Engineer: The target is a histidine phosphatase family protein from Cyanobacteriota: MLDSPFLQGESMGQRIIYLVRHGHAAYADTEPKDRHGYLTEIGQQQAHLTAQRLAKLPIAAIHHSDLGRSLETARILAAPFPDLTPQPTPLLRECVPCLPTRGWFREISPERLQESKIQADQALTQFFRATETEADEQHDVLICHGNIIRYLVCCVLQVSPEAWDNTTMYNCGISEVLIKQTGEMRLISHNDTGHLPHAMRTFL

The starting nanobody, numbered sequentially rather than by an antibody scheme, is: QLQLVESGGGLVQAGGSLRLSCTASGSVAIIGWFRQGPGKEREFVAFISYGDDSTYYADSVKGRFTISRDNAKNTLYLQMNSLKSEDTAVYYCAASRTDFSADQVWGKGTRVTVSS

Predicted starting complex, target first:
């Protein structure tokens, strides 16, 4: 299938962001790294398939949440790109940047909500920006979490952030965003799992 | 199916302490406590989100109650100190298997009675 004529015709300052939710995870207290989640066997398989999906793209950077489940996903996703060093950041940690319309996160404190919003907005400012030069198309992978990805997608669409609660993210689902030289953002796809067998569509 | 079993409820004098436990039969992403007092609606008490490794408390219990867990045992604890008569309620453990909190599973509850 051919790329979009719009994307193929651009020779300037485009950034493509691939937002990837970490693989299926479990949690334990036995070691500090496991407190923040580790990949299950299915999660590792999801990450391998996602690495294969991304391997033919000209990925220039890999950034990831510093939580264990995201770090393990990044390690696997980075395997096809031996010249890249994945960059951990707390800005991509899971958070609750906007009150959900349902569920018990509606009880989150105003202070925690504000901290989450500041974190997510800083991630938006840092990563969702135009390229700085007349350089080529640039492809970045951001490995993070379900809540923060859905919030960022709402920001891309310029809809109320509260709408984030009407969307979902599978483990290793991919959301793709175009950033034009003008700074204009467009959502290419949300929660794409075409690289995963149906049986691997999980939410933990 | 995921099951939650509460324990530790009982009768206690005002000013006293109790520790509630909730054991989950499988992995959870979010787990916490709600309570329902006599003639009142069910209300939030405290929860832990494993995704962001954070704890959350209702204003009415801040500073008196502490939530914690032992992941190896899939067990949630609620340490309740400085108990008041208004803390009298059935305490329910609730959990979600996903970090979206879309699916909530509830325990049967454990009764706490605080006498003055």
């Amino acid at each position: 299938m051919l790329d979009s004529p719009f994307l193929q015709g651009e020779s300037m300052g485009q950034r493509i962001i691939y937002l990837v939710r970490h693989g299926h995870a479990a949690y334990a207290d036995t070691e500090p790294k496991d407190r923040h989640g580790y990949l299950t066997e299915i999660g590792q398989q999801q990450a391998h398939l996602t690495a294969q999906r991304l391997a033919k793209l000209p990925i220039a950077a890999i950034h990831h949440s510093d939580l264990g489940r995201s770090l393990e996903t990044a390690r696997i996703l980075a395997a096809p790109f031996p010249d890249l060093t994945p960059q951990p950041t707390p800005l991509l940690r899971e958070c609750v940047p906007c009150l959900p319309t349902r569920g018990w996160f509606r009880e989150i404190s105003p202070e925690r909500l504000q901290e989450s919003k500041i974190q997510a907005d800083q991630a938006l400012t840092q990563f969702f920006r135009a390229t700085e030069t007349e350089a080529d198309e640039q492809h970045d992978v951001l490995i993070c979490h379900g809540n923060i990805i859905r919030y960022l997608v709402c920001c891309v669409l310029q809809v109320s952030p509260e709408a984030w609660d009407n969307t979902t993210m599978y483990n290793c689902g991919i959301s793709e965003v175009l950033i034009k030289q003008t700074g204009e953002m467009r959502l290419i796809s949300h929660n794409d799992t075409g690289h995963l067998p149906h049986a691997m569509r999980t939410f933990l | 199916q995921l099951q939650l079993v509460e324990s530790g409820g009982g009768l206690v004098q005002a000013g006293g302490s109790l520790r509630l436990s909730c054991t989950a039969s499988g992995s959870v992403a979010i787990i916490g406590w709600f309570r329902q007092g006599p003639g009142k609606e069910r209300e939030f008490v405290a929860f832990i989100s494993y995704g962001d490794d954070s704890t959350y408390y209702a204003d009415s219990v801040k500073g008196r109650f502490t939530i914690s867990r032992d992941n190896a045992k899939n067990t949630l604890y609620l340490q309740m100190n400085s108990l008041k008569s208004e803390d009298t309620a059935v305490y329910y453990c609730a959990a979600s298997r996903t970090d979206f909190s879309a699916d909530q599973v509830w325990g049967k509850g454990t009764r706490v009675t605080v006498s003055s």

Analyst: Every structure and binding effect here is predicted, and none is measured.

Engineer: With S101G in CDR3, does the binder become less sticky toward the target?

Analyst: No, it is predicted to become stickier. Ser101 rests against target Trp104, whereas glycine only grazes Trp104 and Phe105. Binder Ser96 loses its hydrogen bond to Trp104, but binder Phe47 reaches target Glu107, and the binder's Arg69 forms a salt bridge with target Asp29. Glycine's flexibility may let the whole nanobody settle better. This candidate becomes the baseline.

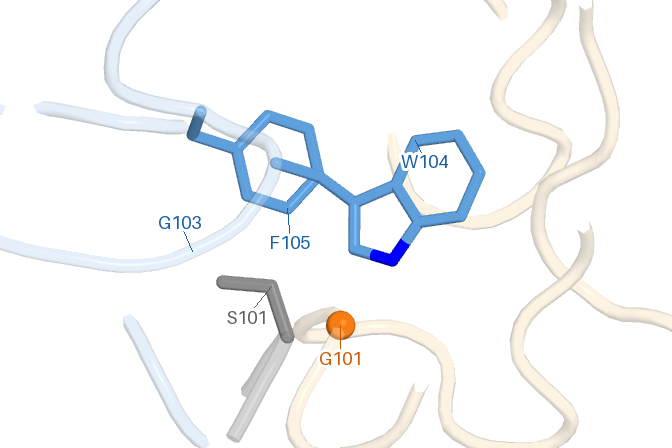
S101G beside target Gly103, Trp104 and Phe105, with the old side chain gray, the new residue orange and the target's residues blue. These views use one predicted model apiece and draw its polar contacts as dashes; the text goes by what most predictions agree on, which may be fewer bonds.

Engineer: Does F100E bind more tightly or more loosely than the baseline?

Analyst: Neither; predicted binding is about the same. Phe100 lies against target Arg21, and glutamate keeps that contact while adding a salt bridge. The charge pair may only repay the cost of removing a ring and drawing glutamate out of water. Phe100 stays.

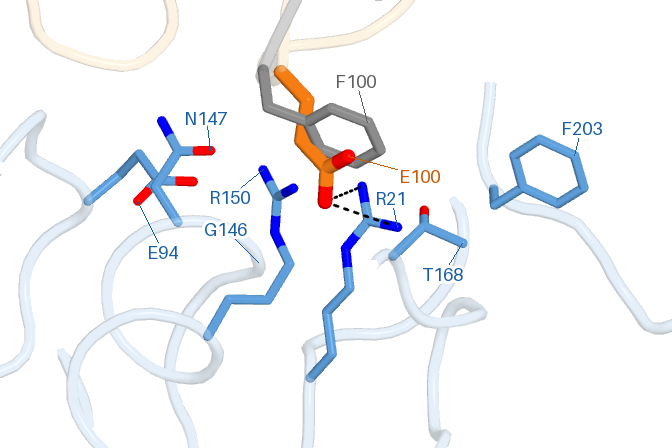
F100E among target residues including Arg21, Glu94, Arg150 and Phe203.

Engineer: If Q104L is made, does binding suffer?

Analyst: Yes, predicted binding suffers. Binder Gln104 and its leucine replacement both touch target Trp104. However, hydrogen bonds disappear between binder Tyr50 and target Asp29, and between binder Asp103 and Trp104. Leucine may shift the loop, so glutamine is kept.

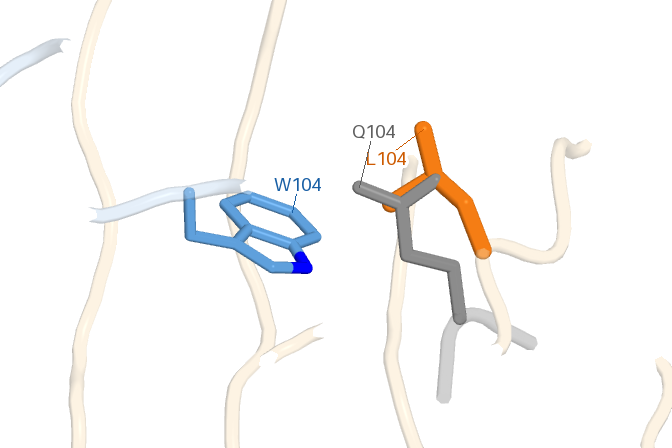
Q104L next to target Trp104.

Engineer: Does T98M make the binder less sticky?

Analyst: Yes, far less sticky in the prediction. Thr98 in CDR3 sits against Leu204, the target's last residue. With methionine, the binder has no reliable placement. A longer side chain may not fit, though there are no trustworthy new contacts to confirm that.

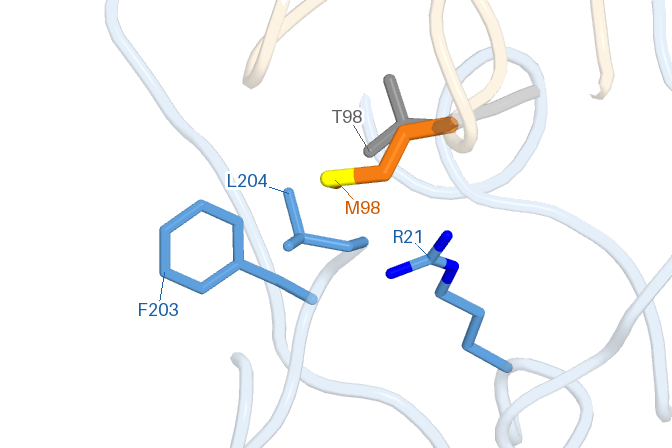
T98M laid onto the baseline's pose, with target Arg21, Phe203 and Leu204.

Engineer: Is binding tighter or looser with A29M?

Analyst: Much looser, as modelled. Ala29 in CDR1 puts its methyl group against target Tyr27, and the methionine candidate finds no dependable binding position. Methionine often suits aromatic neighbors, so lack of room is a plausible cause.

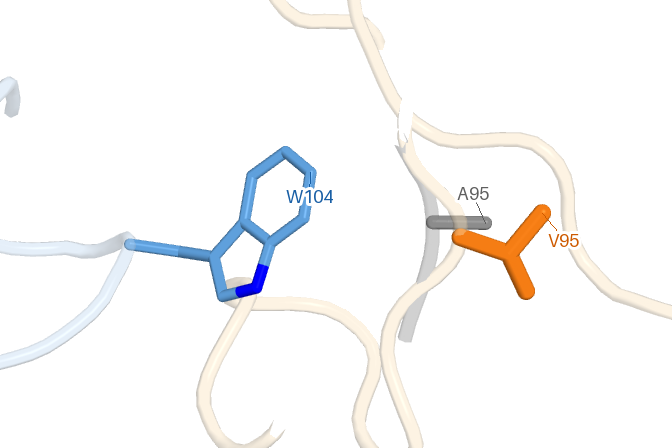
A29M with target Tyr27 and Leu204.

Engineer: Would A95V hurt binding?

Analyst: Yes, it is expected to hurt badly. Ala95, at the base of CDR3, only brushes target Trp104, yet valine leaves the complex uncertain. So faint a contact doesn't explain the loss; perhaps the branched side chain distorts the loop.

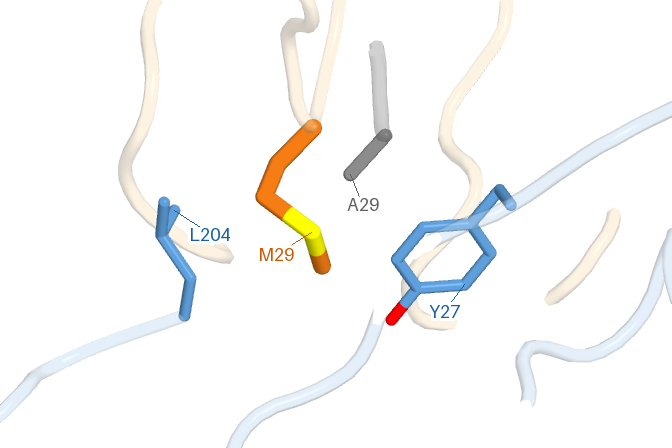
A95V overlaid on the baseline's pose near target Trp104.

Engineer: With T98R, does the binder lose stickiness?

Analyst: Yes, the predicted loss is large. Threonine's contact with target Leu204 gives way to an unresolved binding arrangement. Charged arginine fares like nonpolar methionine, which suggests that size or shape matters more than charge here.

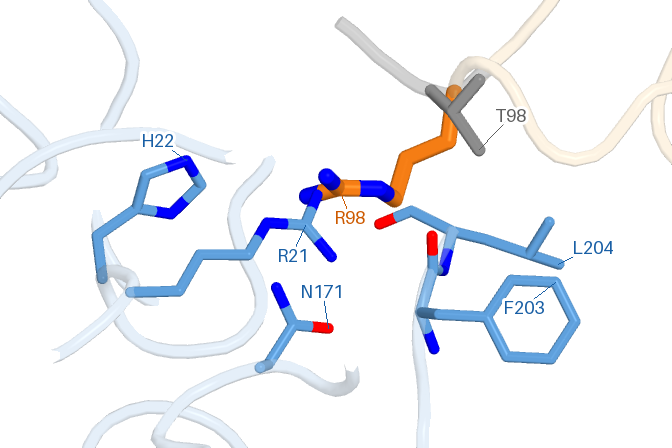
T98R placed on the baseline's pose, near target Arg21, His22, Phe203 and Leu204.

Engineer: Does T98W hold the target more tightly or more loosely?

Analyst: Far more loosely, by prediction. With a bulky ring replacing the threonine beside target Leu204, the binder cannot be placed with confidence. Chemically different large residues all do poorly, pointing to a need for something compact. Thr98 remains.

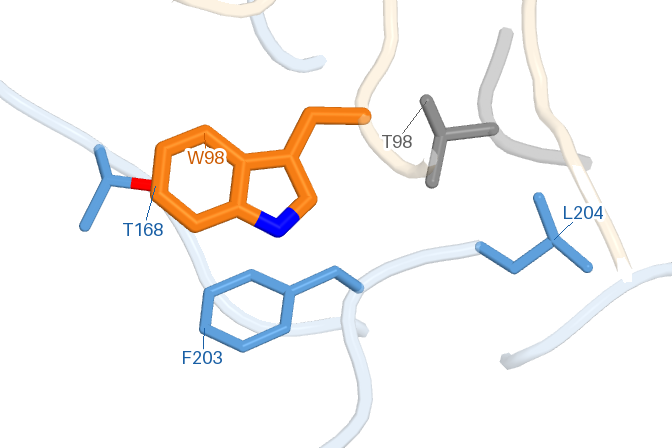
T98W with target Thr168, Phe203 and Leu204.

Engineer: Does binding suffer under D103I?

Analyst: Yes, computed binding drops sharply. Asp103 in CDR3 has a backbone hydrogen bond with target Trp104, while the isoleucine candidate has no well-defined interface. A branched, hydrophobic side chain may disfavor the loop shape that supports this bond.

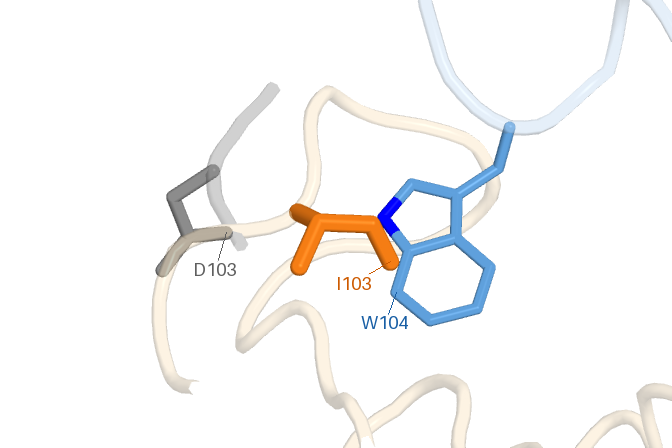
D103I superimposed on the baseline's pose beside target Trp104.

Engineer: Is the D99E candidate less sticky?

Analyst: No, it is predicted to be about equally sticky. Both acids form salt bridges with target Arg21 and Arg69 and a hydrogen bond with His22, near the like charge of target Glu94. Glutamate adds a hydrogen bond to target Tyr27, and binder Phe100 meets target Gly146. But some packing is lost, as is binder Asp103's bond to Trp104. These effects seem to cancel, and Asp99 stays.

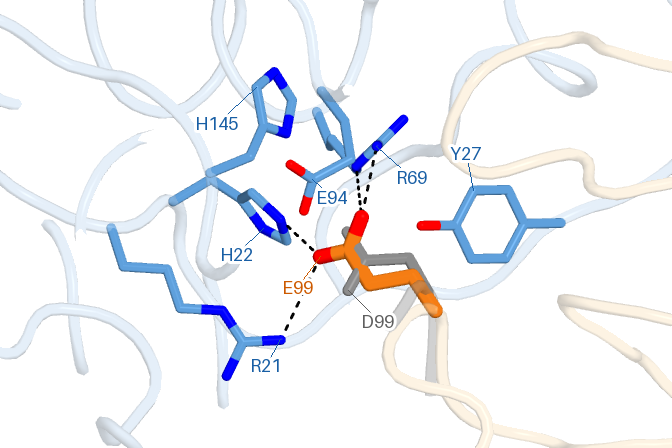
D99E among target Arg21, His22, Tyr27, Arg69 and Glu94.

Engineer: Does S49R bind more tightly or more loosely than the baseline?

Analyst: Much more loosely, the prediction says. Ser49 in CDR2 contacts target Phe105, whereas arginine lies against target Glu94. Binder Thr55 and Tyr56 gain contacts with target Arg112, but binder Asp52 loses its salt bridge there. Binder Phe47 also leaves target Glu107, and Tyr50 loses its bond to target Asp29. Accommodating the long, charged side chain may be costly, though no single lost contact is clearly responsible.

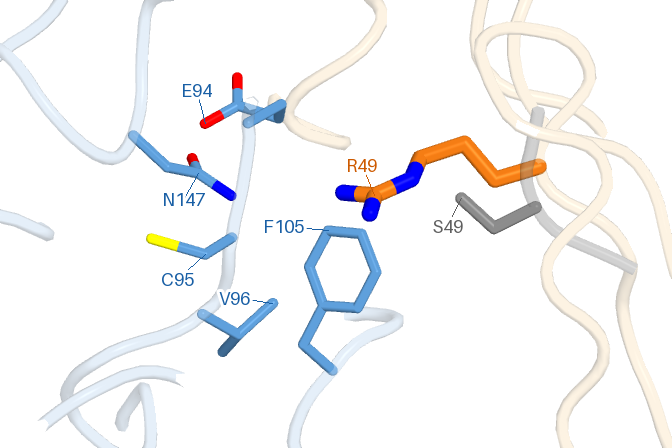
S49R with target Glu94, Cys95, Val96, Phe105 and Asn147.

Engineer: If S49N is made, does binding suffer?

Analyst: No, predicted binding improves. Asparagine touches target Phe105 more lightly than serine does. Binder Asp53 gains a salt bridge with target Arg35, and Thr55 a backbone hydrogen bond with target Arg112. Meanwhile, binder Asp52 and Ser54 lose their bonds to Arg112, and Tyr50 its bond to target Asp29.

Several of these shifts also occur with arginine, so they cannot alone explain either result. Asparagine's modest size and the Arg35 bridge may make the difference. S49N joins S101G in the baseline.

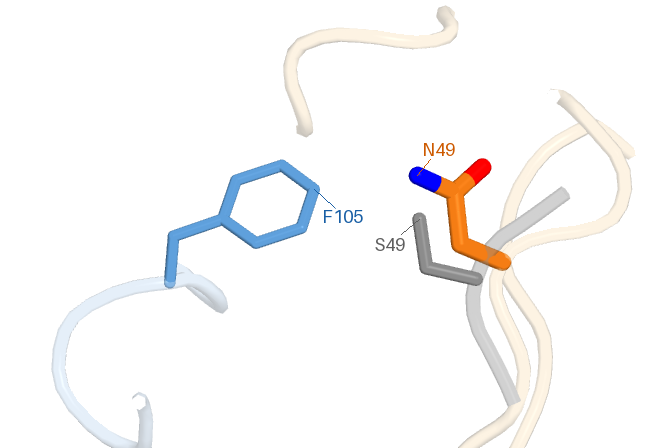
S49N beside target Phe105.

Engineer: Does A102T leave the binder less sticky?

Analyst: No, it is modelled as stickier. Ala102 has no consistent target contact, while threonine skims target Gly103 and Trp104. Next door, binder Gly101 gains a backbone-to-backbone hydrogen bond with Trp104, so threonine probably helps by shaping CDR3. The change is carried forward.

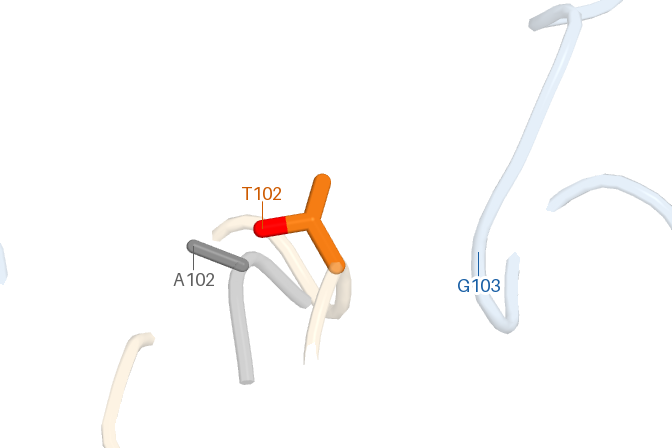
A102T near target Gly103.

Engineer: Is binding tighter or looser with S96F?

Analyst: Far looser, as computed. Ser96 in CDR3 nestles against target Trp104, and with phenylalanine no convincing complex emerges. Aromatic rings can stack, but other binder residues already surround this tryptophan and may leave no space.

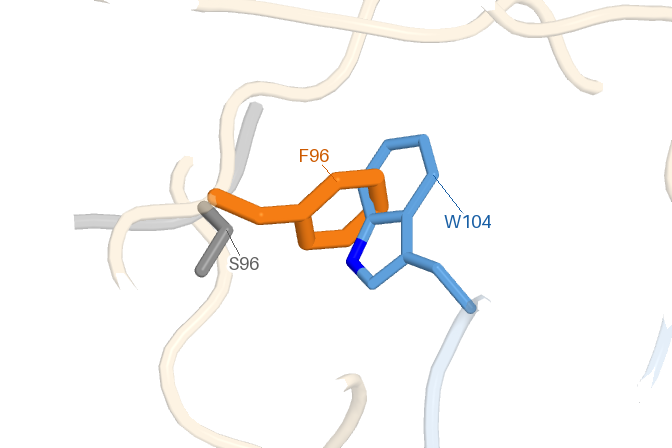
S96F laid onto the baseline's pose next to target Trp104.

Engineer: Would binding suffer with A29Y?

Analyst: Yes, severely, according to the prediction. Alanine fits against target Tyr27, while tyrosine leaves the binder's position in doubt. Together with the methionine result, this suggests a spot too tight for large side chains.

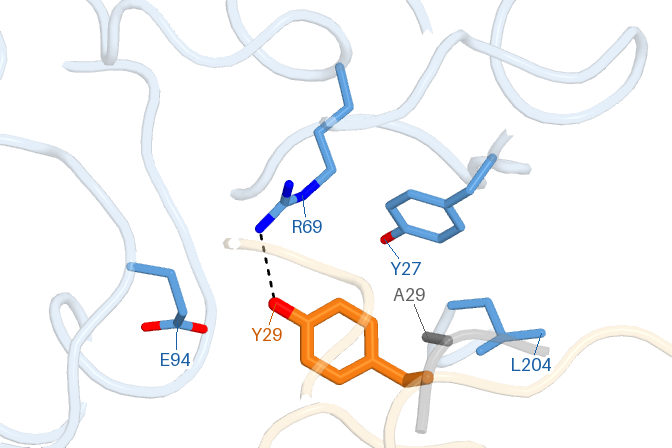
A29Y with target Tyr27, Arg69, Glu94 and Leu204.

Engineer: With D99Y, does the binder become less sticky?

Analyst: Yes, it is expected to be much less sticky. Asp99 forms a salt bridge with target Arg21, and the tyrosine candidate has no reliable bound arrangement. Since glutamate is tolerated, losing the negative charge is a likely cause, although the ring's bulk could also contribute.

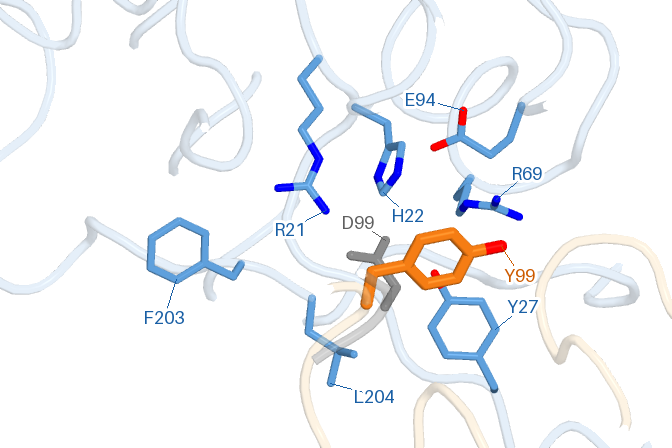
D99Y overlaid on the baseline's pose, near target Arg21, His22, Tyr27 and Arg69.

Engineer: Which candidate ranks best overall?

Analyst: S49N+S101G+A102T, which has a confidently modelled interface and is predicted to bind far better than the start.

Its sequence is: QLQLVESGGGLVQAGGSLRLSCTASGSVAIIGWFRQGPGKEREFVAFINYGDDSTYYADSVKGRFTISRDNAKNTLYLQMNSLKSEDTAVYYCAASRTDFGTDQVWGKGTRVTVSS

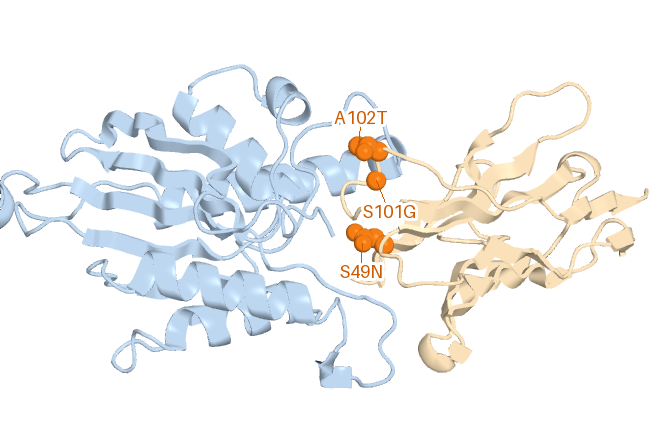
The whole final complex, with the target pale blue, the binder pale orange and S49N+S101G+A102T as orange spheres.

Engineer: What does this target want from a binder?

Analyst: The predictions favor a close fit around the target's helical Trp104 and Phe105. Binder Ile30, Phe34, Phe47 and Tyr56 supply hydrophobic surface there, and Ala94, Ser96 and Gln104 also line Trp104. Binder Gly101 and Asp103 add backbone hydrogen bonds, apparently helped by threonine at 102. In CDR2, the favored residue at 49 is asparagine, with Asp53 pairing with target Arg35 and Thr55 bonding to target Arg112.

Target Arg21 is best met by an acid at binder position 99, either aspartate or glutamate, while position 100 accepts phenylalanine or glutamate. Target Tyr27 is met by the binder's small Ala29 and aromatic Tyr50.

The predictions disfavor extra bulk at binder positions 29, 95, 96 and 98, along with arginine at 49, tyrosine at 99, isoleucine at 103 and leucine at 104. They favor modest changes that appear to help neighboring residues make their own contacts.